The target is the competence protein ComFB.

Target sequence: MGLLNENITKEEQNEMILANTAEELVIMTVNEVISKIDMCSCDICKLNACAIALNKLEPHYVTTTRGKLLAKIITEKMNYHTEVLVEVTKALLAVKENPLH

Starting binder: QKIKKEIKKLYKILKDILDKFAKREQKELKQKLKYLEENSDDDDDDDREIIKKIKDILKERAHFDKDFTKLMKKVAKEIIKEQKKKKKKKQ

Structure prediction before any mutation:
Amino acid sequence: MGLLNENITKEEQNEMILANTAEELVIMTVNEVISKIDMCSCDICKLNACAIALNKLEPHYVTTTRGKLLAKIITEKMNYHTEVLVEVTKALLAVKENPLH
Amino acid sequence: QKIKKEIKKLYKILKDILDKFAKREQKELKQKLKYLEENSDDDDDDDREIIKKIKDILKERAHFDKDFTKLMKKVAKEIIKEQKKKKKKKQ
Repeated sequence: MGLLNENITKEEQNEMILANTAEELVIMTVNEVISKIDMCSCDICKLNACAIALNKLEPHYVTTTRGKLLAKIITEKMNYHTEVLVEVTKALLAVKENPLH
Repeated sequence: QKIKKEIKKLYKILKDILDKFAKREQKELKQKLKYLEENSDDDDDDDREIIKKIKDILKERAHFDKDFTKLMKKVAKEIIKEQKKKKKKKQ
């Protein structure tokens, strides 16, 4: 989200990084779903759900800032959002049944 | 029963979230496209590639009914699985 609104230089695009582009989308999706279902919404429950969902999703690591921008543009497709939403929903239901706090 | 009611409630929640994501995605891509088209050098191959990818994504039409059917099938399967666990523990 913030990256799509950022306008970076060509030298910044070539900066070396290591990032899994699914993480921001999963965190955003957990926050959206957890607020709408009847369960504990503390940080422990949120992070446990994020971890469960991320472990079920294929990681997509990128090594440049340009690669991160391109991956975020591609992952904004509705099909990827649907798959993330499925794994996040399954993770939240699992945490709801067995919270660790 | 209660399981069917829970699935219907979750159906509505997830559909509303998917609609929200679709609207936000379209808005953000249109804003980025406008900025790049107004501020990029036509000879810049990197900006041209990004512009092309954004245009291609905006042309795609979401097949919401198919994606939502997949979503509800997976979620319903998980709900049923958890209810079977509860039944087994009570016995």

All structures and binding outcomes here are predicted, not measured.

If the binder undergoes L to I at position 10 and F to N at position 21, its complex with the target is predicted to form less readily. Both sit in the binder's first helix, where L10 rests on target T89 and F21 covers target M28, T29 and E32. A small amide probably cannot replace that ring, but the variant has no reliable placement and the two effects cannot be separated. The starting design remains the incumbent.

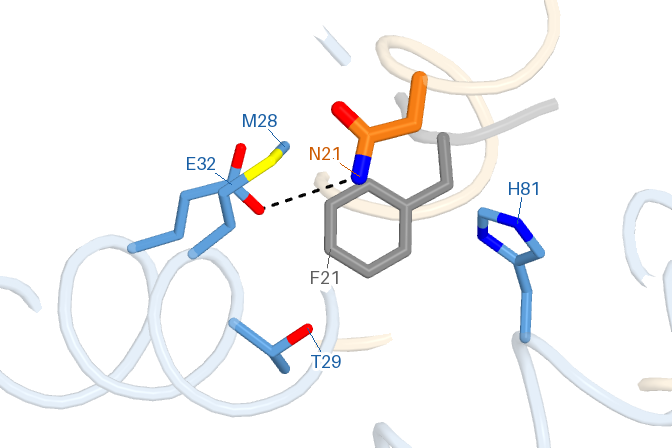
F to N at position 21, with the old side chain gray, the new one orange, and target M28, T29, E32 and H81 blue. The close-ups each come from a single predicted structure, whose polar contacts are dashed; the description keeps to bonds found in a majority of the models.

With L to R at position 14, the binder is expected to bind far less tightly. L14, also in the first helix, lies against target L85 and T89, whereas the arginine variant finds no convincing docked position. A long, charged side chain seems ill suited to this largely nonpolar patch. The mutation is dropped.

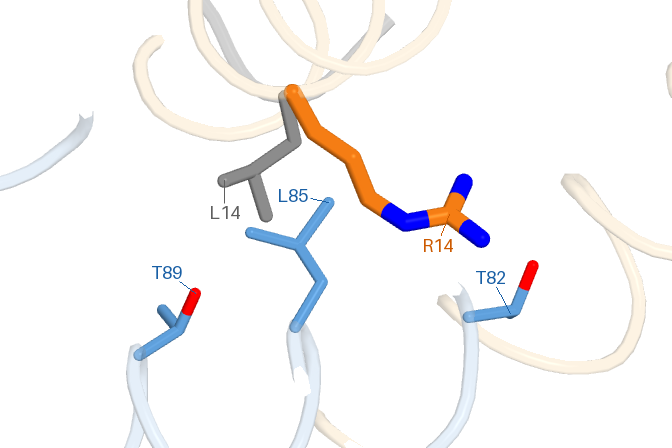
L to R at position 14, with target T82, L85 and T89.

E to Y at position 49, compared with the incumbent, produces roughly equivalent predicted binding. In the second helix, E49 forms a salt bridge with target R66. Tyrosine gives that up and only grazes target I74, while binder K53 leaves target L70. The bridge therefore looks dispensable, but nothing is gained and E49 stays.

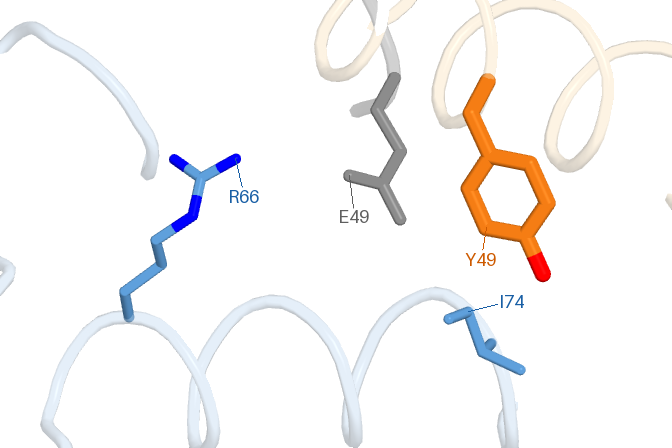
E to Y at position 49, with target R66 and I74.

The variant with L to M at position 18 and L to K at position 71 is predicted to bind far more avidly than the incumbent. In the first helix, L18 touches only target L85, while the longer, flexible methionine also reaches M78 and H81. In the third helix, L71 meets target T82 and V86; lysine keeps T82 and hydrogen-bonds to N79. Binder I79 also gains target T89 and K90, though some contacts elsewhere lapse. Either mutation could drive the gain, and both enter the incumbent.

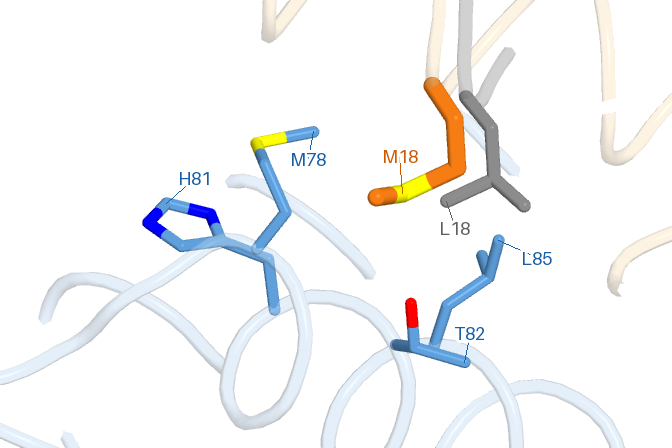
L to M at position 18, with target M78, H81, T82 and L85.

If the binder takes R to P at position 24 and Y to L at position 35, the complex is predicted to form much less readily. R24 brushes target M28 and E32, and Y35 leans on target N7; neither replacement holds a contact. Proline lacks a backbone amide hydrogen and may distort the first helix, which would fit binder F21, E28 and K32 also losing contacts. Neither mutation is kept.

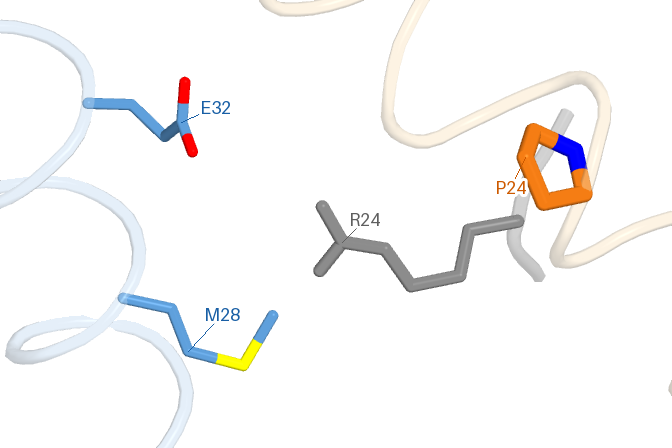
R to P at position 24, with target M28 and E32.

With I to R at position 57 and Q to Y at position 83, the binder is expected to bind more tightly. In the second helix, R57 retains isoleucine's contact with target I73, adds K77 and hydrogen-bonds to the backbone of E76. In the third, Q83 scarcely reaches target L93 and E97, while tyrosine lies against both and hydrogen-bonds to E97. Each combines packing with a polar bond, so either may help. Both carry forward.

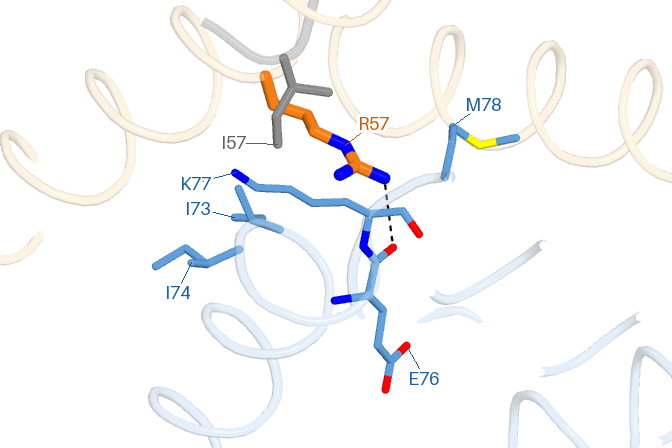
I to R at position 57, with target I73, I74, E76, K77 and M78.

F to N at position 21 with K to F at position 32 produces looser predicted binding than the incumbent. N21 only skims target M28 and E32, where the ring sits firmly, and misses T29. Further along the first helix, F32 trades lysine's hydrogen bond to the target E6 backbone for contact with target I73. Asparagine at 21 now appears in two setbacks, which is suggestive, though neither isolates it. The incumbent stands.

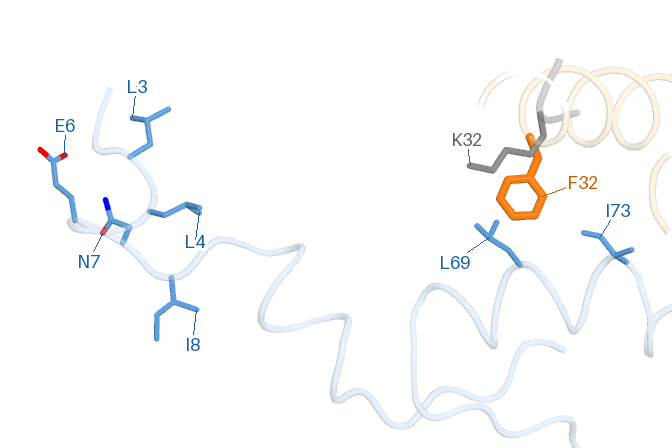
K to F at position 32, with target L3, L4, E6, N7, I8, L69 and I73.

The variant with K to E at position 20 and M to Q at position 72 is predicted to bind far less avidly than the incumbent. K20, in the first helix, forms a salt bridge with target E32; glutamate loses it and may be repelled. In the third helix, Q72 loses methionine's light touch on target T82 and L85. The charge reversal is a plausible but unproven cause, and both mutations are discarded.

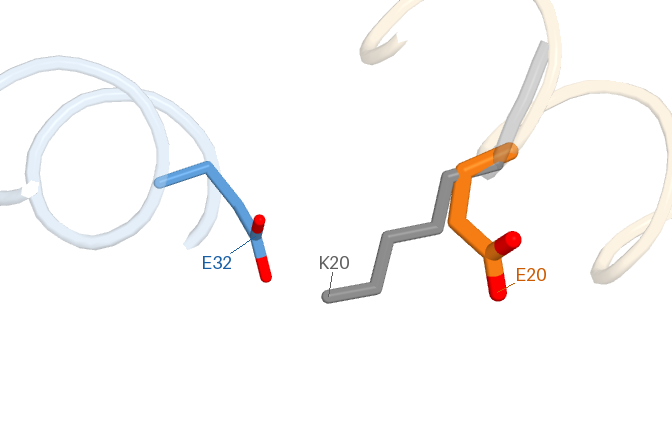
K to E at position 20, with target E32.

If the binder undergoes E to K at position 49 and I to V at position 79, the complex is predicted to form far less readily. K49 cannot pair with target R66 and brings a like charge to that region; nearby, binder D46 loses bonds to target K10 and R66. In the third helix, I79 presses against target V86, T89 and K90, while the shorter valine just grazes T89 and L93. Neither is retained.

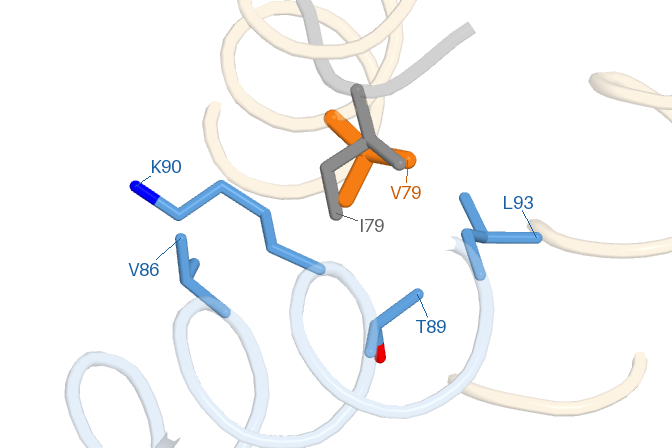
I to V at position 79, with target V86, T89, K90 and L93.

With I to L at position 17, the binder is expected to bind less tightly. This first-helix position keeps target E32 and V33 and even adds K36. However, binder K20 and F21 lose packing against target E32 and T29, respectively, and binder Y83 loses its hydrogen bond. Leucine's different branching may unsettle the surrounding fit. I17 stays.

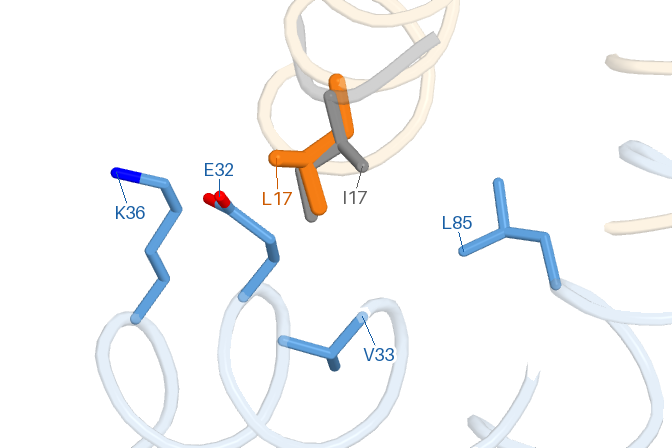
I to L at position 17, with target E32, V33, K36 and L85.

L to H at position 14, compared with the incumbent, produces tighter predicted binding. In the incumbent, L14 touches only target L85. Histidine keeps that contact and both packs against and hydrogen-bonds to target T89, while binder I17 gains target L85. Unlike arginine, a compact, mostly neutral ring apparently fits here and offers the threonine a polar partner. This variant becomes the incumbent.

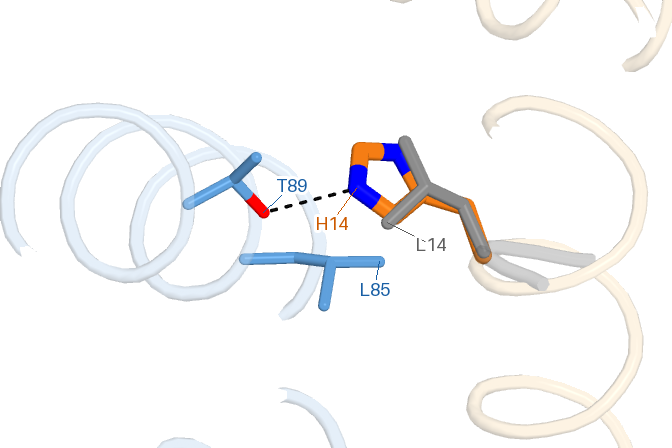
L to H at position 14, with target L85 and T89.

The variant with L to Q at position 29 is predicted to bind less avidly than the incumbent. L29, in the first helix, sits on target L4. Glutamine instead meets target I73 and hydrogen-bonds to its backbone, and the binder shifts, losing contacts with target N5, E6 and N7. The new bond seems not to repay the lost hold on the target's N-terminal segment, so L29 stays.

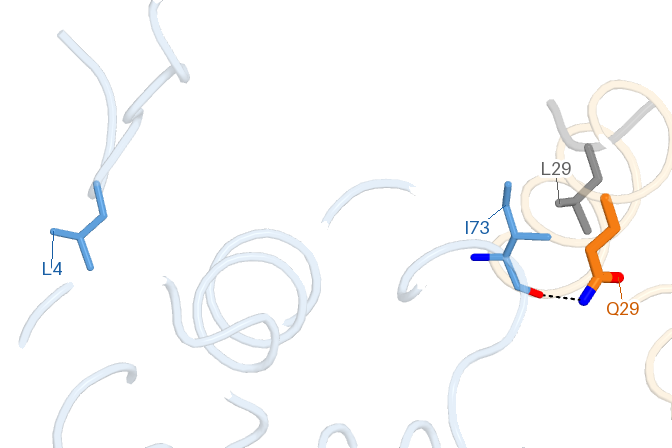
L to Q at position 29, with target L4 and I73.

If the binder takes I to L at position 17 and E to W at position 60, the complex is predicted to form much less readily. I17 contacts target E32, V33 and L85, and E60, in the second helix, forms a salt bridge with target K77 that tryptophan cannot make. No trustworthy arrangement emerges for the variant. Leucine alone costs less in an earlier background, so tryptophan probably adds to the harm. Both are dropped.

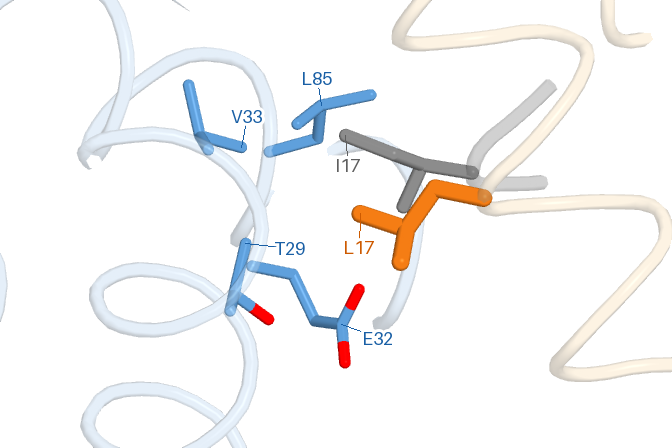
I to L at position 17, with target T29, E32, V33 and L85.

With K to W at position 32 and K to H at position 87, the binder is expected to bind far less tightly. W32 settles against target L4 and L69 but forfeits the bond to the E6 backbone. In the third helix, H87 hardly reaches target E97, where lysine makes firm contact. Both aromatics tried at 32 lose the same hydrogen bond, hinting that it matters, although each comes with another mutation. The incumbent is unchanged.

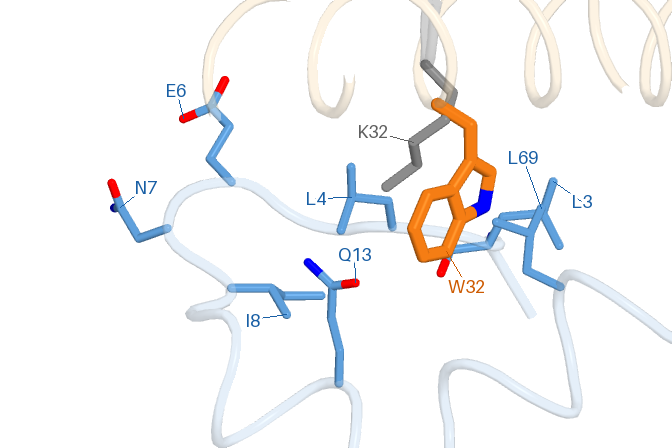
K to W at position 32, with target L3, L4, E6, N7, I8, Q13 and L69.

D to E at position 16 produces predicted binding about equivalent to the incumbent's. D16, in the first helix, has no lasting contact, while the longer glutamate reaches target K36 to form a salt bridge. Such a pair may earn little because water already solvates both charges well. D16 is kept.

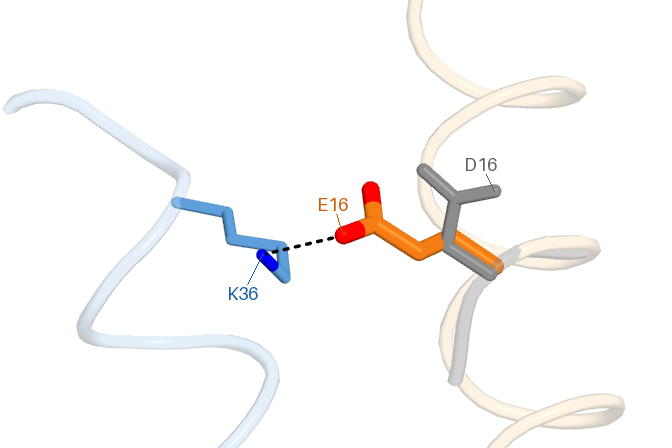
D to E at position 16, with target K36.

The variant with I to R at position 50 is predicted to bind far less avidly than the incumbent. I50, in the second helix, nestles against target R66 and L69. With arginine, the binder cannot be placed with confidence; crowding and repulsion from target R66 are reasonable guesses at the cause. I50 stays.

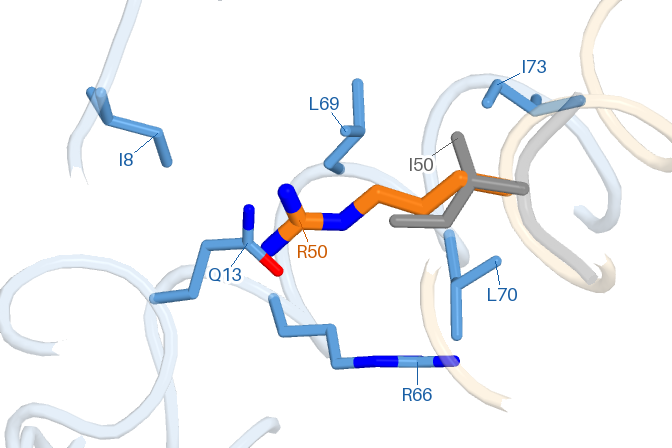
I to R at position 50, overlaid on the incumbent's pose, with target I8, Q13, R66, L69, L70 and I73.

If the binder undergoes I to V at position 79, the complex is predicted to form about as readily. Valine keeps target T89 and exchanges V86 for K90. Binder E82 gains a salt bridge to target K90, while contacts with target L4, N5 and E6 lapse. This tolerance points to lysine at 49 as the main liability in the earlier pairing, though the background now includes H14. The incumbent stays.

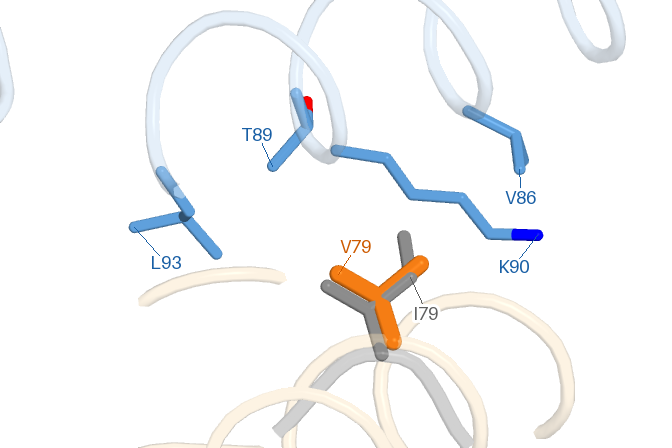
I to V at position 79, with target V86, T89, K90 and L93.

The best design overall carries H14, M18, R57, K71 and Y83. Its modelled interface is confident, and it is predicted to bind far better than the start.

Final binder: QKIKKEIKKLYKIHKDIMDKFAKREQKELKQKLKYLEENSDDDDDDDREIIKKIKDRLKERAHFDKDFTKKMKKVAKEIIKEYKKKKKKKQ

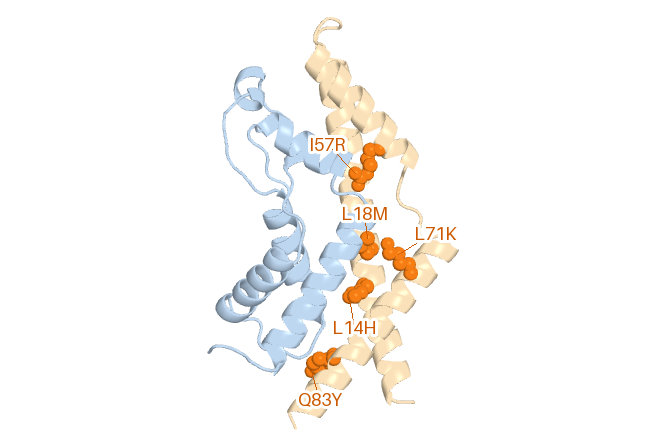
The whole final complex, with the target pale blue, the binder pale orange and side chains that differ from the start as orange spheres.

Against ComFB, the predictions favor side chains that extend existing packing, often while adding a hydrogen bond. The clearest case is histidine at 14, against target L85 and T89. Methionine at 18, reaching target M78, H81 and L85, is favored jointly with lysine at 71. Likewise, arginine at 57, bonding to the target backbone at I73 and E76, is favored jointly with tyrosine at 83 on target L93 and E97.

They also favor keeping the binder's nonpolar I17, L29 and I50, which meet target V33, L4 and L69, respectively. Paired mutations give more tentative support for a ring at 21, lysine at 32 for the target E6 backbone, a positive charge at 20 facing target E32, and a negative one at 60 facing target K77. Glutamate at 16, tyrosine at 49 and valine at 79 make little predicted difference. The predictions argue against arginine at 14 or 50, leucine at 17 and glutamine at 29, and, less certainly, against charge reversal at 20 or 49 and proline within the first helix.